User: The target is the small subunit of an NADH-dependent nitrite reductase from Actinomycetes, or possibly one domain of it.

Its sequence is: MTLLHDICVWTNACAYDHLLPGRGVGVLLDDGSQAALFRLDDGSLYAVGNVDPFSGAAVMSRGIVGDRAGRVTVQSPILKQAFSLEDGSCLDDPAVSVPVYAVRVTADGLVQVGRDFQERIA

The starting design is a 77-residue minibinder: MKANYAEPGKLIDIENVEPGEKLPLDSVILINKDLYSKKQIKAYKKKMKKELEKAFAKLFKGKDVSFTIEIELIGVN

What does the site look like?

Expert: It includes a target strand from Gly22 to Leu29 and neighboring loops bearing Val59, Arg62, Pro77 and Ile78. All the structures and binding effects here are computed, so however believable they seem, none is a measurement. Mutations are always in the binder, and each mutant is built on and compared with the incumbent, the best design so far.

User: Can you tell me whether Pro8Ala, Met48His and Leu59Asp make this a weaker binder?

Expert: Yes, a much weaker one, as predicted. Helix residue Leu59 rests against the target's Ser55, Ile78 and Leu79, whereas Asp59 only grazes Ile78. A charge beside that greasy patch is probably costly. However, Ala8 also shifts from target Arg23 to Arg62, and His48 from target Gln34 to Ala58, so the cause is uncertain.

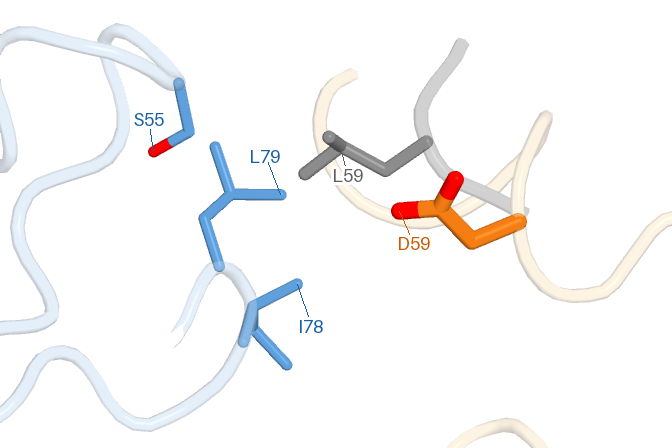
Leu59Asp beside target Ser55, Ile78 and Leu79, with the old side chain gray, the new one orange and target residues blue. Here and below, any dashes link polar atoms that lie close in one sampled model; the text counts only contacts that most of the models share.

User: Would it bind better or worse after Asn4Phe, Ala6Ser and Leu25Phe?

Expert: Better, by prediction, and this becomes the incumbent. Loop residue Asn4 hardly reaches the target, but Phe4 lies against its Cys14, His18 and Val25. Strand residue 25 moves from target Pro77 and Ile78 to Val59 and Arg62. Both rings plausibly bury more surface, though Ser6 loses a backbone hydrogen bond to target Arg23. Elsewhere, binder Phe60 meets target Ile78, and binder Asp13 forms a salt bridge with target Lys80.

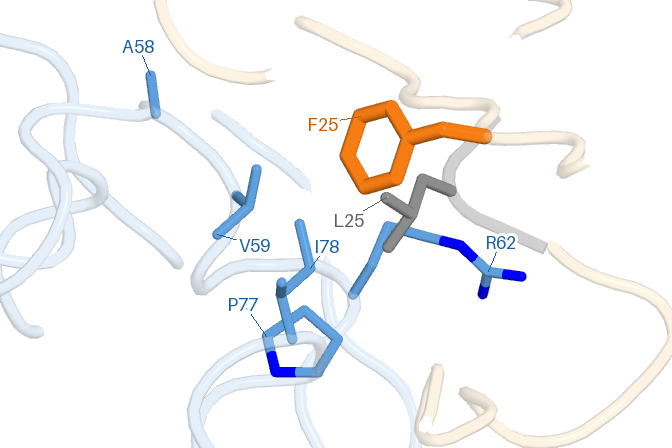
Leu25Phe with target Val59, Arg62, Pro77 and Ile78.

User: Classify the effect of Ile12Thr, Ile31Asp and Leu52Ile on binding as increased, decreased or unchanged.

Expert: Greatly decreased in the prediction, with no reliable bound arrangement. In the incumbent, Ile12 makes a backbone hydrogen bond with target Pro77, Ile31 touches target Leu28, and Leu52 touches target Ala57. A carboxylate against leucine is a likely problem, but there are no new contacts to check.

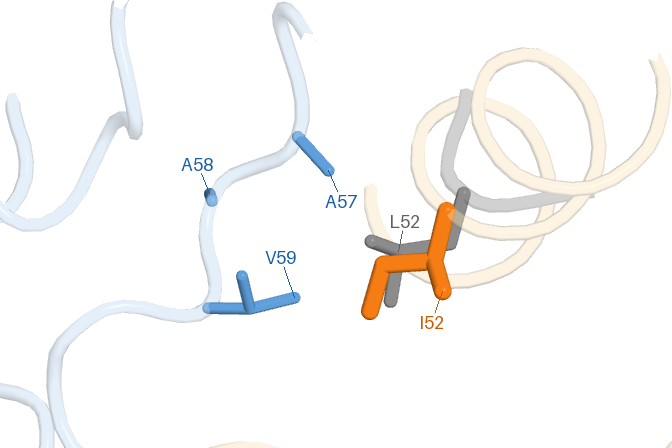
Leu52Ile near target Ala57, Ala58 and Val59.

User: Does the mutant with Pro8Phe, Phe25Leu and Ile74Val represent an improvement?

Expert: No, a large predicted regression. Phe8 reaches the target's Gly22, Arg23 and Ile64, where proline made little contact, but Leu25 leaves target Val59 and scarcely meets Arg62. Position 74 has no consistent partner either way. Losing the ring at 25 may outweigh the gain at 8.

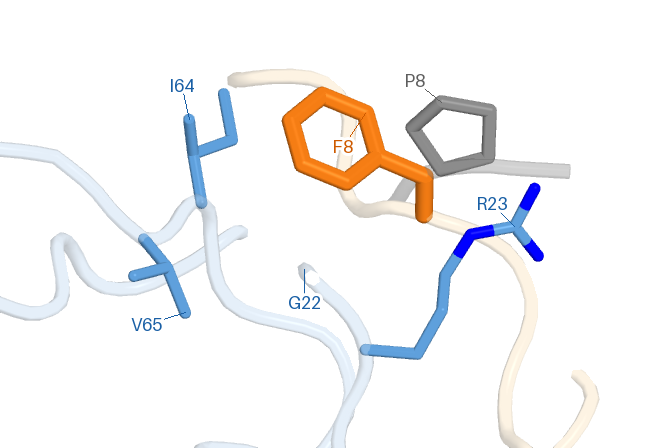
Pro8Phe among target Gly22, Arg23 and Ile64.

User: I wonder whether Phe25Tyr, Asp26His and Phe56Tyr weaken binding.

Expert: Yes, the modelled binding is weaker. Tyr25 keeps the ring's contacts and adds a hydrogen bond to the backbone of target Ala58. But His26 loses a backbone hydrogen bond to target Arg62, and Tyr56, in the helix, keeps target Ile78 while losing Val59. Those losses may exceed the new bond's worth.

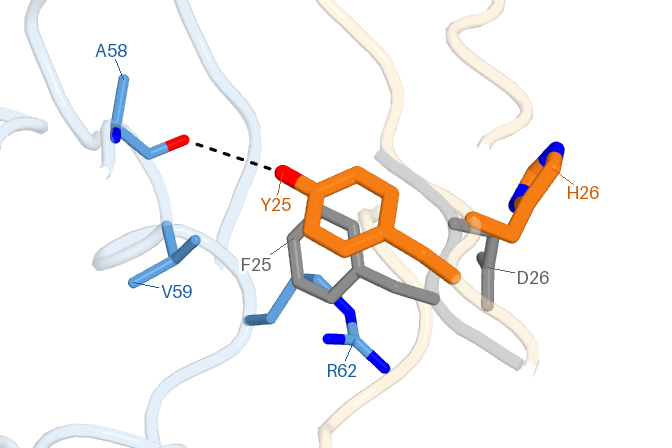
Phe25Tyr and Asp26His beside target Ala58, Val59 and Arg62.

User: Is binding better or worse after Phe25Trp, Val28Met and Met48Asp?

Expert: Far worse, apparently, as the prediction finds no dependable placement. In the incumbent, Phe25 covers target Val59 and Arg62, Val28 pairs with target Gly26 and touches Val25, and Met48 meets target Gln34. Extra bulk on the strand or a charge on the helix could be responsible.

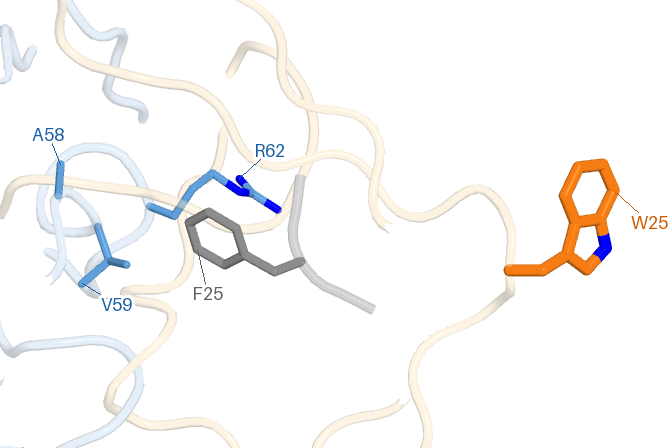
Phe25Trp, with the mutant laid onto the incumbent's pose, near target Ala58, Val59 and Arg62.

User: How would you classify binding with Pro8Phe, Phe25Leu and Val28Tyr?

Expert: Decreased, according to the prediction. Phe8 touches target Arg23, Leu25 returns from target Val59 and Arg62 to Pro77 and Ile78, and Tyr28 keeps its backbone pairing but loses target Val25. Both mutants combining Phe8 with Leu25 fall behind, which casts suspicion on that pair without separating them.

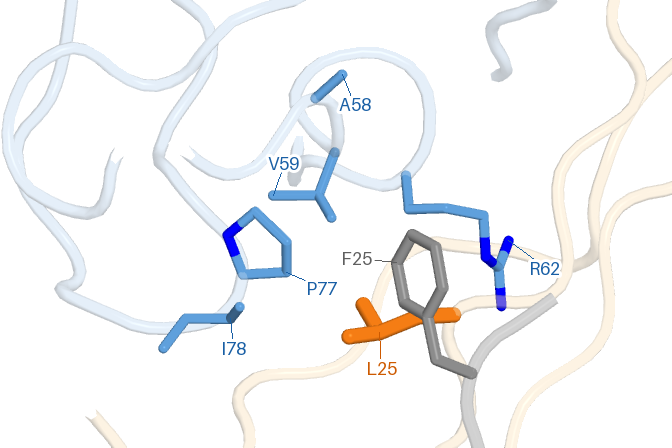
Phe25Leu with target Val59, Arg62, Pro77 and Ile78.

User: Are Tyr5Met, Ile12Phe and Leu30Ile an improvement?

Expert: No; computed binding is neither better nor worse. Met5 retains contact with target Arg23 and Arg62. Phe12 keeps the backbone bond to target Pro77 and adds Ile78. Ile30 preserves the strand pairing and nonpolar contacts, adding target Val27. These hydrophobic swaps seem to do the same jobs, so the incumbent stays.

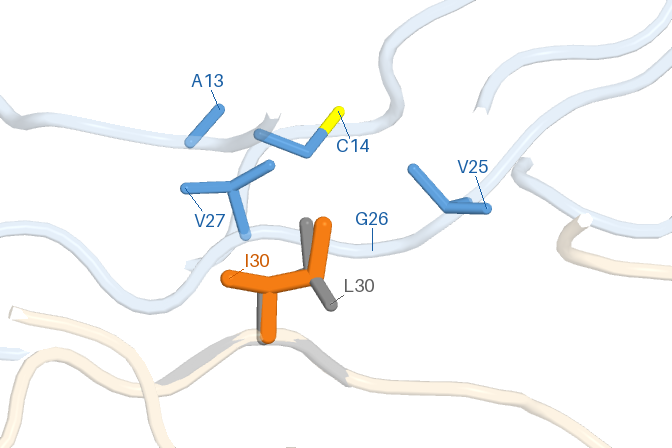
Leu30Ile against target Ala13, Cys14, Val25 and Val27.

User: Might Leu11Val, Phe25Tyr and Tyr36Lys make it a weaker binder?

Expert: Yes, it is predicted to be weaker. Tyr36, in a loop, lies against target Leu28 and Leu29 and hydrogen bonds to the backbone of Leu29 and Gly32; Lys36 holds none of this. The shorter Val11 only brushes target Ile64, Pro77 and Lys80, while Tyr25 keeps the ring's contacts. Losing the Tyr36 anchor is a plausible cause.

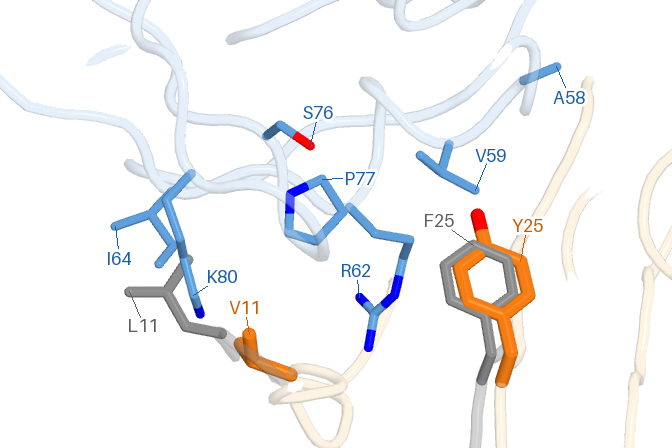
Leu11Val and Phe25Tyr with target Val59, Arg62, Ile64, Pro77 and Lys80.

User: Would it bind better or worse with Leu11Arg, Asp26Ser and Phe56Leu?

Expert: Neither; it is expected to be similar. Arg11 keeps target Ile64 and hydrogen bonds to Gln75, giving up Pro77 and Lys80. Ser26 retains the backbone bond to target Arg62, suggesting that the charge at 26 is dispensable. Leu56 makes only faint contact, a loss perhaps offset by new backbone bonds from binder Phe4 and Ser6.

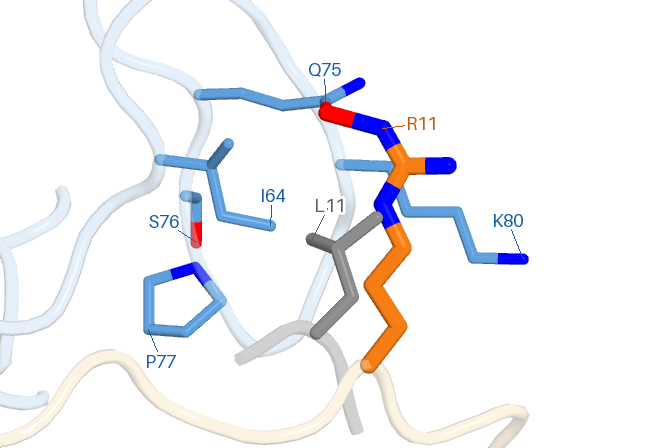
Leu11Arg beside target Ile64, Gln75, Pro77 and Lys80.

User: Is binding increased, decreased or unchanged by Gly9Lys, Leu11His and Val28Ser?

Expert: Essentially unchanged, as modelled. Lys9, like the glycine, stays on the margin. His11 keeps target Ile64 and hydrogen bonds to Lys80. Ser28 loses target Val25 but still pairs with Gly26, so the backbone at 28 may matter more than a greasy side chain.

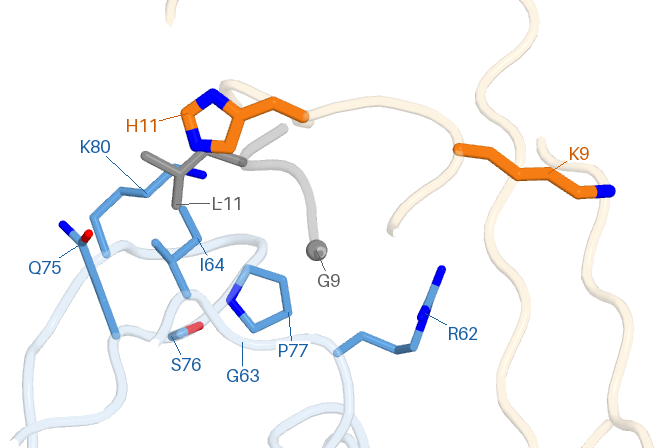
Leu11His and Gly9Lys near target Arg62, Ile64 and Lys80.

User: Do Tyr5Phe, Leu11Arg and Leu30Val improve binding?

Expert: No; the prediction is about level. Phe5 keeps target Arg62 but loses Arg23, and Arg11 now rests only on target Pro77. The smaller Val30 gives up target Cys14 and Val25, retaining Ala13 and the backbone bonds to Gly26 and Leu28. That intact pairing may explain why the thinner contact costs so little.

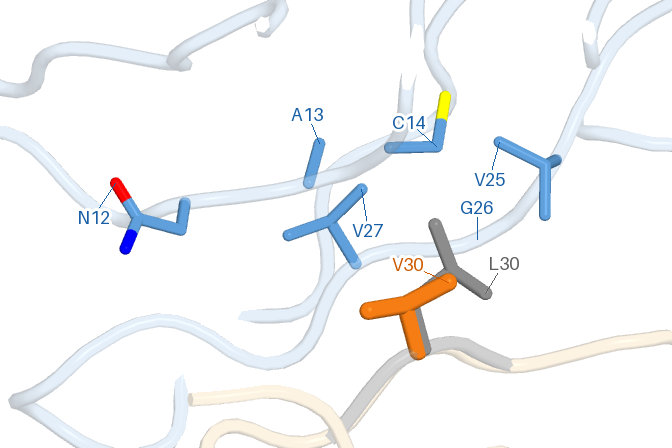
Leu30Val beside target Ala13, Cys14, Val25 and Gly26.

User: Could you say whether Phe4Pro, Leu11Lys and Phe25Leu give a weaker binder?

Expert: Yes, weaker in the model. Pro4 loses target Cys14 and Val25 and only skims His18. Lys11 holds just target Ile64, and Leu25 again slides to target Pro77 and Ile78. Since position 11 tolerates arginine and histidine, removal of the two rings is the likelier cause.

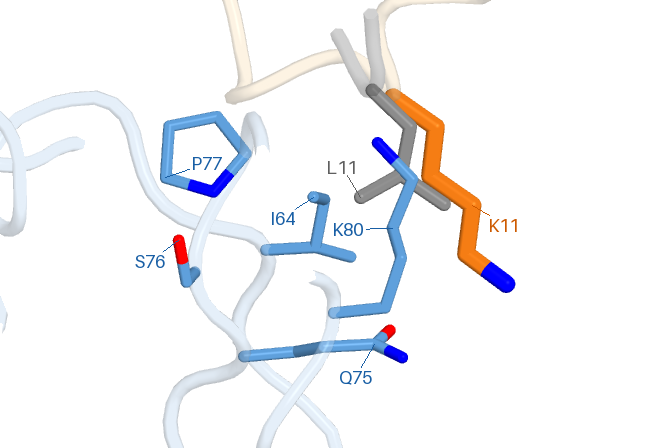
Leu11Lys near target Ile64, Gln75, Pro77 and Lys80.

User: Better or worse after Tyr5Phe, Gly9Glu and Asn77Arg?

Expert: Neither; predicted binding is similar. Phe5 moves from target Arg23 and Arg62 to Leu20 and Val25, Glu9 stays peripheral, and Arg77, at the binder's end, loses a backbone bond to target Asn12. Binder Glu7 gains a salt bridge with target Arg23. These loop residues seem able to trade partners cheaply.

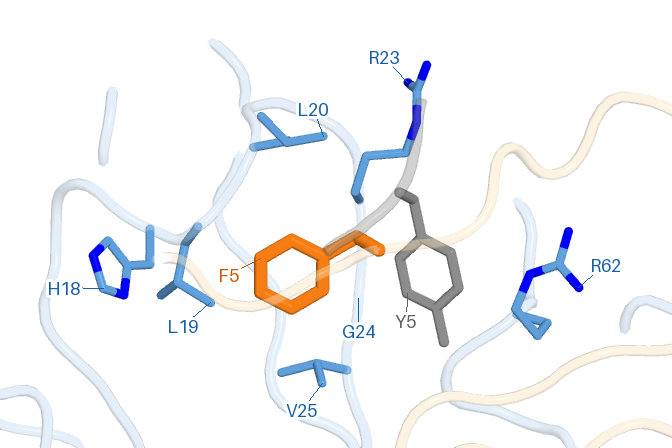
Tyr5Phe among target Leu20, Arg23, Val25 and Arg62.

User: Classify the effect of Ser6Asp, Phe25Leu and Phe60Asp on binding.

Expert: Sharply decreased, by prediction. Asp6 loses serine's light touch on target Arg23, and Asp60 loses target Ile78. Leu25 keeps target Val59 and Arg62 this time, although binder Phe56 lets go of Val59. A charge replacing a hydrophobic helix residue could disturb the fold or the interface, but the contacts alone don't explain so large a drop.

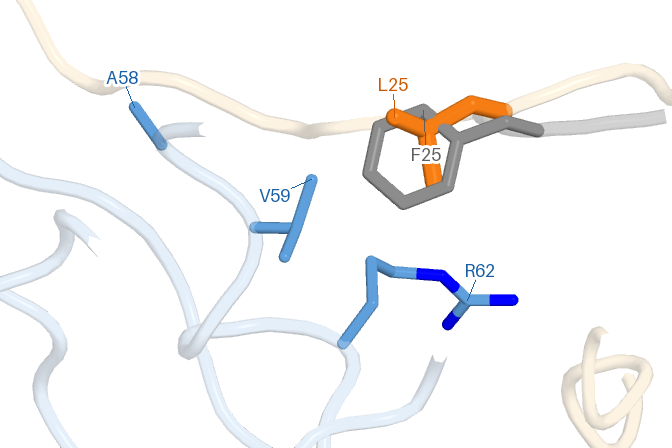
Phe25Leu beside target Ala58, Val59 and Arg62.

User: Does the mutant with Ile31Val, Ala55Ser and Phe60Leu represent an improvement?

Expert: Yes, a predicted improvement, and it becomes the incumbent. Val31 still touches target Leu28, and its neighbor Ile29 gains target Val27 and Leu28. The binder's Ser55 keeps target Ala57 and adds a hydrogen bond to the backbone of Gly56. Leu60 loses target Ile78, which binder Ile14 now meets. The new bond and closer strand fit may both help, despite loss of the Asp13 salt bridge.

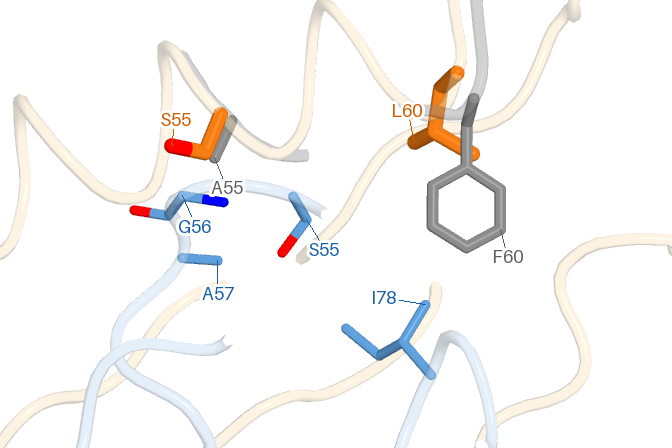
Ala55Ser and Phe60Leu near target Ser55, Gly56, Ala57 and Ile78.

User: Which design is best overall?

Expert: This latest one, which carries Asn4Phe, Ala6Ser, Leu25Phe, Ile31Val, Ala55Ser and Phe60Leu. It has a confidently modelled interface and is predicted to bind better than the start.

Its sequence is: MKAFYSEPGKLIDIENVEPGEKLPFDSVILVNKDLYSKKQIKAYKKKMKKELEKSFAKLLKGKDVSFTIEIELIGVN

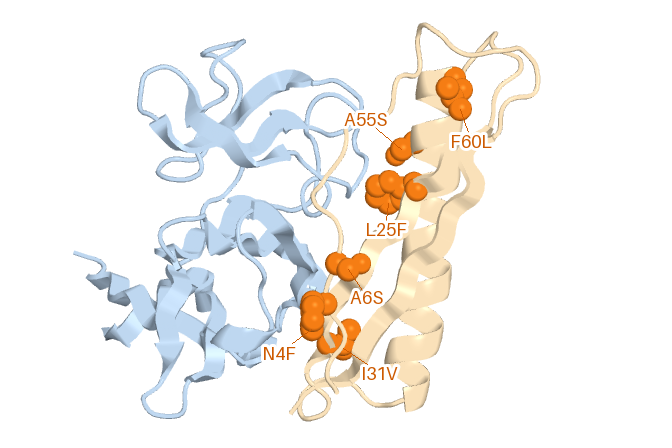
The final complex, with the target pale blue, the binder pale orange and side chains that differ from the start as orange spheres.

User: What does this target want from a binder?

Expert: The predictions favor a strand that pairs with target Gly26 and Leu28 through binder positions 28 and 30, with a compact side chain at 28 and aliphatic ones at 29 to 31. They favor phenylalanine at 4, by target His18, and at 25, over target Val59 and Arg62, along with Tyr36 against target Leu28 and Leu29. On the helix, they favor hydrophobic residues at 48, 52, 56, 59 and 60, and a small hydrogen-bonding serine at 55.

Binder positions 5, 9 and 11 tolerate some variety, and the salt bridge to target Lys80 appears optional. Avoid aspartate in place of the hydrophobic residues at 31, 48, 59 and 60, bulk at 28, and replacing Phe25, since every such mutant is predicted to bind worse. Because the mutations come in groups, each of these preferences remains an inference.